Engineer: The target is a DUF6916 domain-containing protein from Pararhodospirillum photometricum: MNLSNPPAWRESMSQPKPLDKSLADLTSADFAPGVAQPWTLVTPQLDIPLILESATEQAHAPAPTLRKPFSLMFHTQEMRYPPQGTYVLRQDDLGAVEVFVVPLGPLLGQPDVFRYQVCFN

The starting binder is a nanobody, numbered sequentially along its chain: QVQLAESGGGLVQAGGSLRLSCAASGRSISSFIMGWFRQAPGKERDFVAGINFSSGSTYYADSVKGRFTITRDNYKNTLYLQMDSLKPEDTAVYYCKGVRFSSRRSGIEEVWGQGTLVTVSS

Computed backbone of the complex, before any changes:
């Protein structure tokens, strides 16, 4: 046989997704393919559809071996909105990550648009 | 429904420039988040740049920052990608994409263009 596929359990994970890393190893580049793509915020009450607007890095890195801090900005039209807390963000192509999510609420002039921020330091 | 049509691709030498256009028809894209994606032969599709058509806010993949500029023209219902300092690694089919929440509560509306080929020769 040629170069064999990994074992069955490994075949379900044979193409690790970009978000299949520890939280400390994630960078803005891991999230960039998800910009302008649908995401899901998984909460105990409901799954909230999101669109990722941006993945924005800070201007400075604290050291050459440390990642640049970055933030994600999402929006939704789902009006039911969870308290600030830790939830799973899921994207079909990128995988899933459990992160602390800060709801920013609706903006003036856009009452049907709610925004969520996720920060990585 | 919205239809997207890319244009402006072609053959260019490394270090050269191209400007891609994505003309939208059927409906205004002013409420969309728009993006450029690219797919090199045998590779998965990569994100290139995005813009919120309403606010004008932009985002770029690290590999293109400082070289590519995404812009919009709301009157012409058109998205642009200015590509400068092109490298052979930028060779790909470039797609424009739009995404928004549907006015129906059924979720997210996505639309893709047909693609335009960019070839950067060394």

Where do they meet?

Analyst: The binder's framework and CDR2 lie against target residues 32 to 37, while CDR3 reaches Pro38 and the stretches around Ile51 and His75. All structures and binding changes here are computed, with no measurement to confirm them.

Engineer: Would I33L+E110V be preferred over the parent, our best design so far?

Analyst: No, the parent is predicted to bind far better. In CDR1, Ile33 rests against the target's Ala36, Glu53 and His75; in CDR3, Glu110 meets its Pro38. The variant has no reliable pose, and either the altered branching or the lost acid could be responsible.

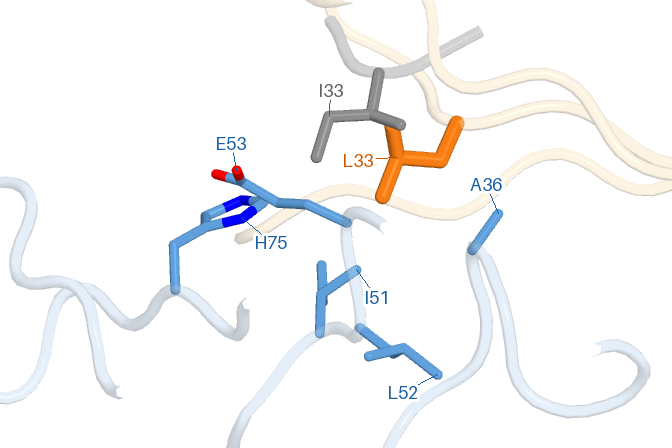
I33L is shown near target Ala36, Glu53 and His75, with the old side chain gray, the new one orange and target residues blue. The close-ups each come from a single predicted structure, whose polar contacts are dashed; the text goes by what most predictions agree on, which may be fewer bonds.

Engineer: How does Y59W+I108T stack up?

Analyst: Behind the parent in predicted binding. CDR2's Tyr59 covers target Ala32, Val35 and Ala55, and CDR3's Ile108 covers Pro38, Pro49 and Ile51. A larger ring or a polar threonine may suit these nonpolar patches poorly, but the variant's placement is uncertain.

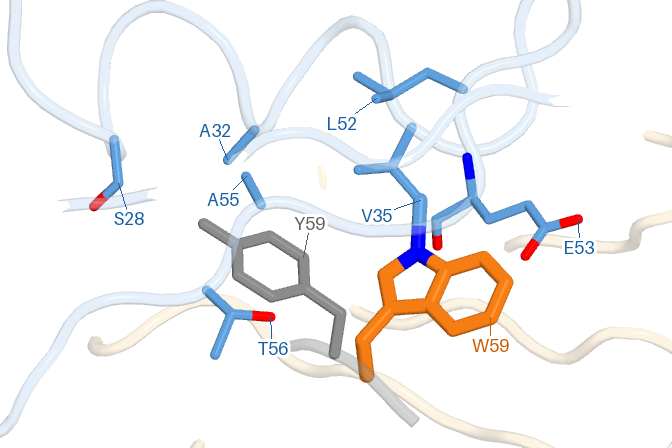
Y59W is shown with target Ala32, Val35 and Ala55.

Engineer: Does R105F+I108V, both in CDR3, bind more tightly?

Analyst: No, predicted binding is much weaker, with no dependable pose. Arg105 has no lasting target contact to lose. Valine shortens Ile108 and might underfill its patch, though the new phenylalanine could also disturb the loop.

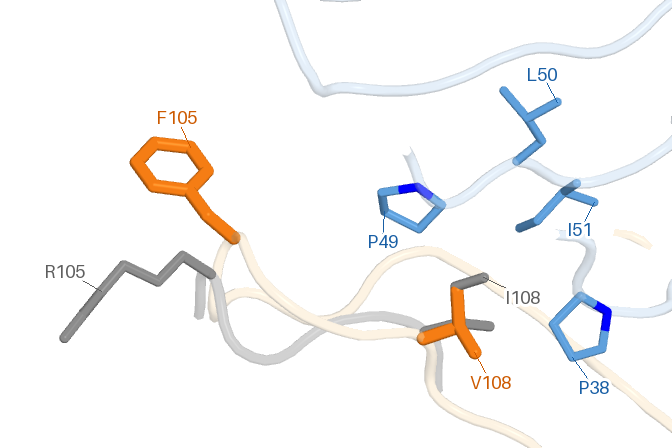
R105F+I108V is shown with target Pro38, Pro49 and Ile51.

Engineer: Does S28T+I29L hurt binding?

Analyst: No, it is predicted to help greatly, and this variant becomes the parent. Neither CDR1 position holds a steady target contact before or after. Binder Phe47 even loses target Pro33, and Ile108 loses target Ile51, so the contacts don't explain the gain.

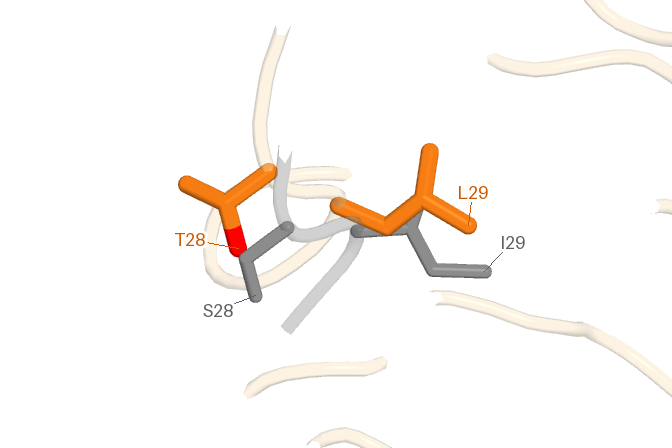
S28T+I29L is shown with no target residue close enough to draw.

Engineer: Is binding diminished in F101M+E110Y?

Analyst: Yes, sharply, by prediction. CDR3's Phe101 spans target residues 49 to 51 and 75 to 77. Methionine trades that ring for a flexible chain, while tyrosine puts bulk where Glu110 meets target Pro38. Without a trustworthy pose, the cause stays open.

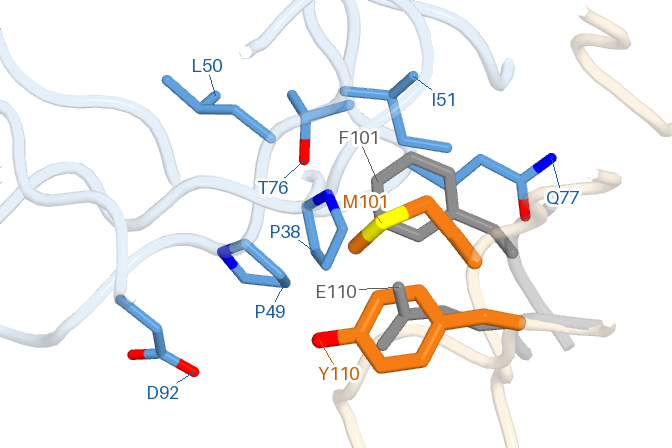
F101M+E110Y is overlaid on the parent's pose near target Pro38, Pro49 and Gln77.

Engineer: Would I108V+E110V be preferred?

Analyst: No, the parent is expected to bind far better, and the variant's position is unresolved. Both original residues touch target Pro38, with Ile108 also reaching Pro49. Two shorter side chains may leave those prolines poorly covered.

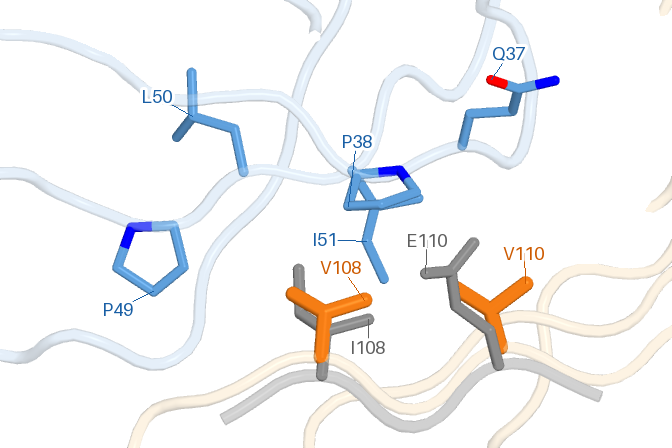
I108V+E110V is shown with target Pro38 and Pro49.

Engineer: How does S102E+S106K compare?

Analyst: Roughly level in predicted binding, so the parent stays. In CDR3, Ser102 grazes target Gln77, and glutamate finds no steady partner. Ser106 brushes target Pro49; lysine brushes Pro49 and Glu78 without a salt bridge. Elsewhere, Tyr59 gains packing on target Ala32 and Lys97 loses it on Gln37. These peripheral positions seem to tolerate this pair of charges.

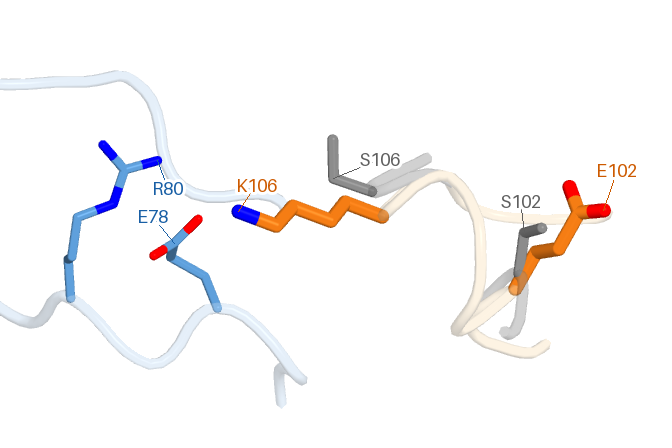
S102E+S106K is shown with target Glu78 and Arg80.

Engineer: Does F32Y+T58K bind more tightly?

Analyst: No, computed binding is far weaker. Neither position, in CDR1 and CDR2 respectively, touches the target consistently in either design. Binder Phe47 regains target Pro33 and Ile33 loses target Glu53, hardly enough to explain so large a drop.

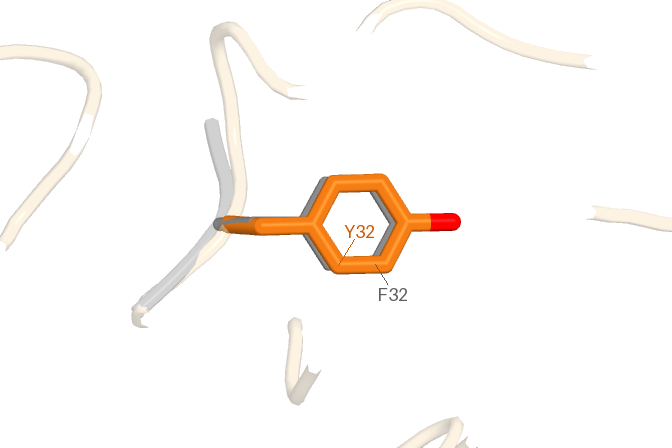
F32Y is shown with no target residue near enough to draw.

Engineer: Does Y59D+I108L hurt?

Analyst: Yes, the prediction is far worse, and no convincing pose emerges. In this parent, Tyr59 lies against target Val35, Ser54 and Ala55 and hydrogen-bonds to Ala55's backbone. Aspartate removes the ring and brings charge to a largely nonpolar spot. Leucine also reshapes Ile108 against the target prolines, so either may contribute.

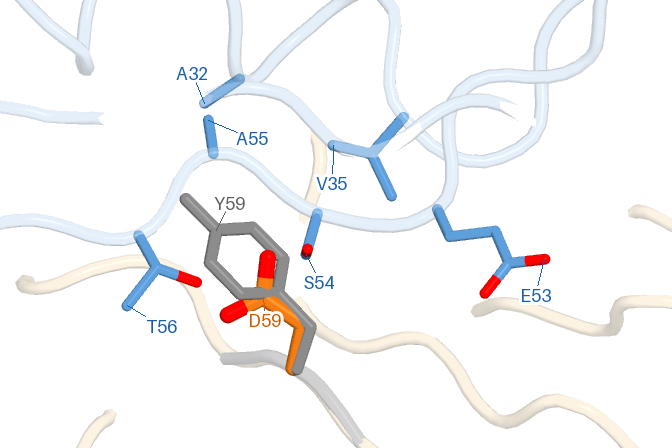
Y59D is overlaid on the parent's pose near target Val35, Ser54 and Ala55.

Engineer: Is binding diminished in Y59F+F101V?

Analyst: Yes, greatly in the model, which cannot place the variant reliably. Phenylalanine lacks the hydroxyl that presumably makes Tyr59's bond to target Ala55. Valine may be too short to span the two target stretches that Phe101 touches.

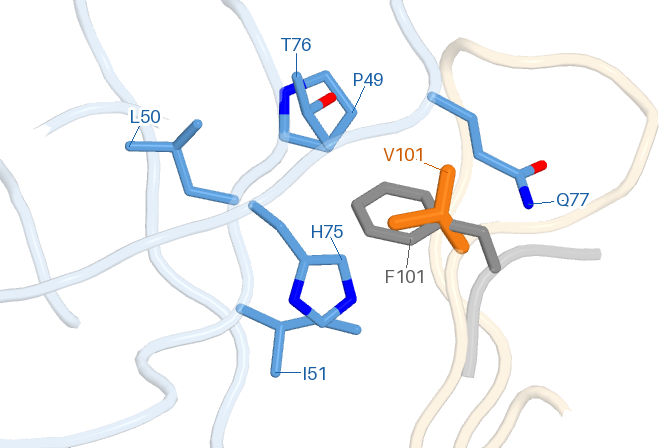
F101V is shown with target Pro49, Ile51, His75 and Gln77.

Engineer: Would R100Y+I108M be preferred?

Analyst: No, the parent is predicted to bind much better. CDR3's Arg100 only skims target Ile51, and tyrosine removes its charge. Methionine keeps position 108 nonpolar but may fit target Pro38 and Pro49 less snugly. The pose is too uncertain to tell.

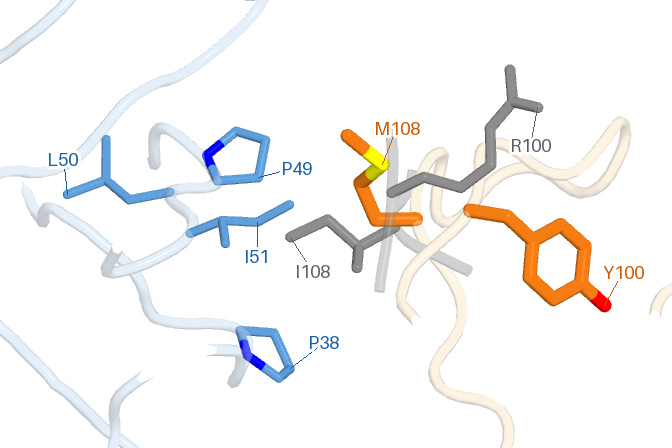
R100Y+I108M is overlaid on the parent's pose near target Pro38, Pro49 and Ile51.

Engineer: How does F101Q+S103G stack up?

Analyst: Ahead in predicted binding, so it becomes the parent. Where Phe101 only packs, Gln101 hydrogen-bonds to the backbones of target Pro49 and His75 while still lying against Ile51, Thr76 and Gln77. Ser103 has no steady contact, but Gly103 bonds through its backbone to target Gln77.

The pose shifts too. Binder Phe47, Val99 and Arg104 gain target Pro33, Gln37 and Met79, respectively. Ile33 leaves target Glu53 and His75, and Asp62 moves away from the like-charged target Glu57. Glutamine's amide plausibly satisfies exposed backbone groups while glycine lets the loop settle, but neither edit is tested alone.

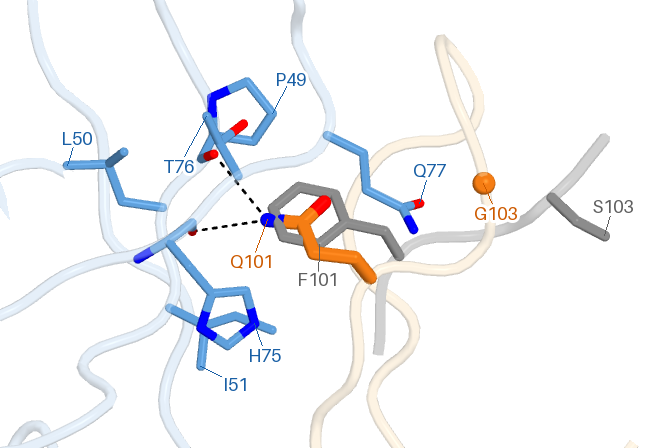
F101Q+S103G is shown with target Pro49, His75 and Gln77.

Engineer: Does G35L+E110K bind more tightly?

Analyst: No, expected binding is far weaker, with no credible pose. CDR1's Gly35 just brushes target Ala36, so leucine may crowd it. Lysine reverses Glu110's charge beside target Pro38, which might also matter.

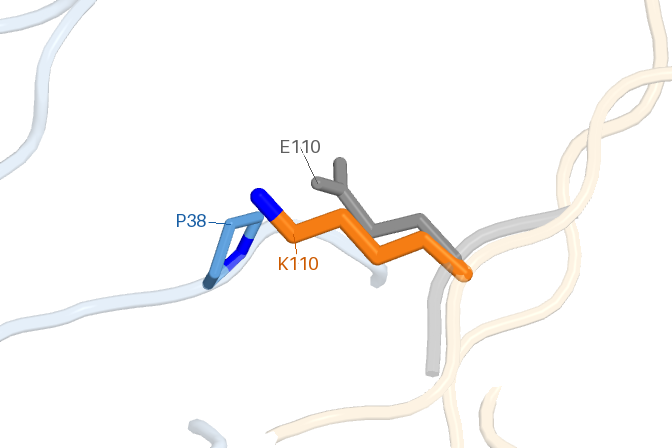
E110K is overlaid on the parent's pose beside target Pro38.

Engineer: Does G103P+I108R hurt?

Analyst: Yes, severely by prediction, and the pose is undetermined. Proline stiffens the backbone and lacks an amide hydrogen, which could cost Gly103's bond to target Gln77. Arginine brings charge to where Ile108 now contacts target Pro38, Pro49, Leu50 and Ile51, all nonpolar.

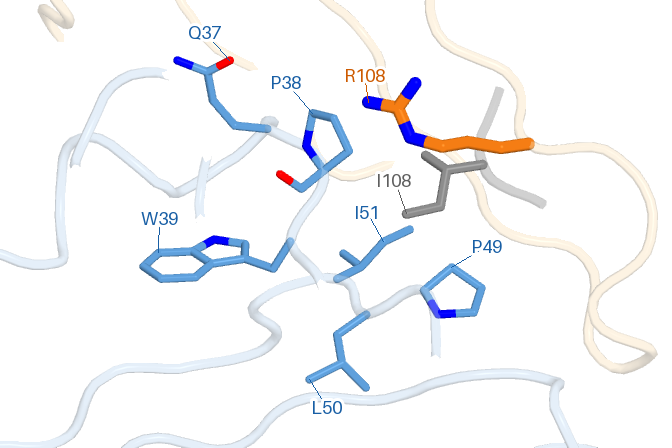
I108R is overlaid on the parent's pose near target Pro38, Pro49, Leu50 and Ile51.

Engineer: Is binding diminished in I51K+K97R?

Analyst: Yes, computed binding falls steeply, without a settled pose. The binder's own Ile51, in CDR2, only grazes target Val35, but lysine there might disrupt the nanobody's packing. CDR3's Lys97 hydrogen-bonds to target Gln37 and the Ala36 backbone, a geometry that bulkier arginine may not reproduce.

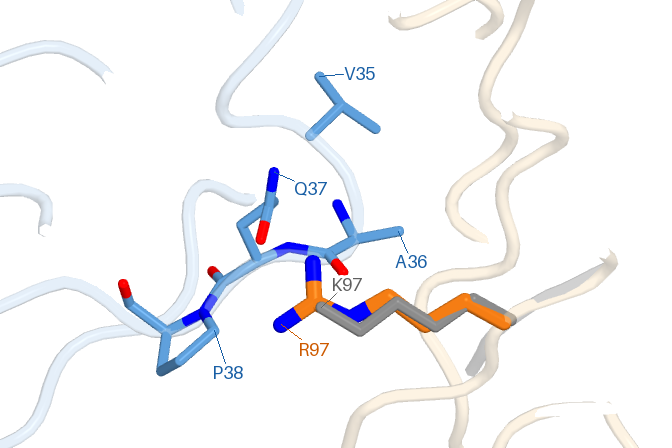
K97R is overlaid on the parent's pose near target Ala36 and Gln37.

Engineer: Which design comes out best?

Analyst: The one carrying S28T+I29L+F101Q+S103G: QVQLAESGGGLVQAGGSLRLSCAASGRTLSSFIMGWFRQAPGKERDFVAGINFSSGSTYYADSVKGRFTITRDNYKNTLYLQMDSLKPEDTAVYYCKGVRQSGRRSGIEEVWGQGTLVTVSS

It is predicted to bind far better than the start, with moderate confidence in its interface.

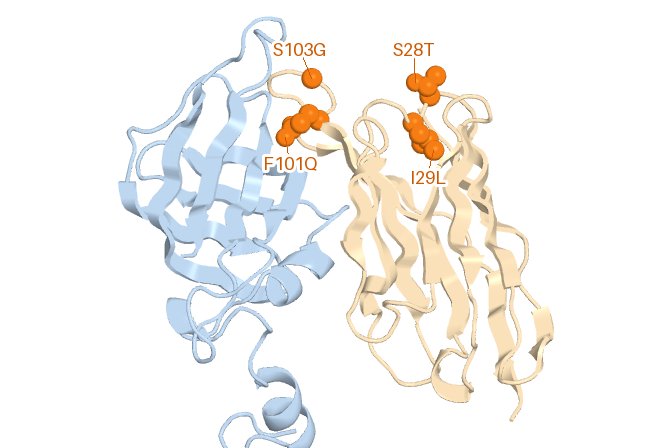
The final complex shows the target in pale blue, the binder in pale orange and the changed side chains as orange spheres.

Engineer: What does this target want from a binder?

Analyst: The predictions favor nonpolar cover from binder Ile33, Phe37, Phe47 and Val99 across target residues 32 to 37 and Ile51, plus Ile108 on the proline patch and Glu110 beside Pro38. They also favor hydrogen bonds to the target's backbone from Tyr59, Lys97 and Gln101. Flexible Gly103 reaches target Gln77, and Arg104 forms a salt bridge with target Asp112. Thr28 with Leu29 is favored for reasons the contacts don't reveal.

They argue against replacing Tyr59, Ile108 or Glu110, and against methionine or valine at 101. Crowding Gly35, stiffening Gly103, enlarging Lys97 and the F32Y+T58K pair also look unfavorable. Every edit comes paired, so these cautions are inferences about combinations rather than verdicts on single residues.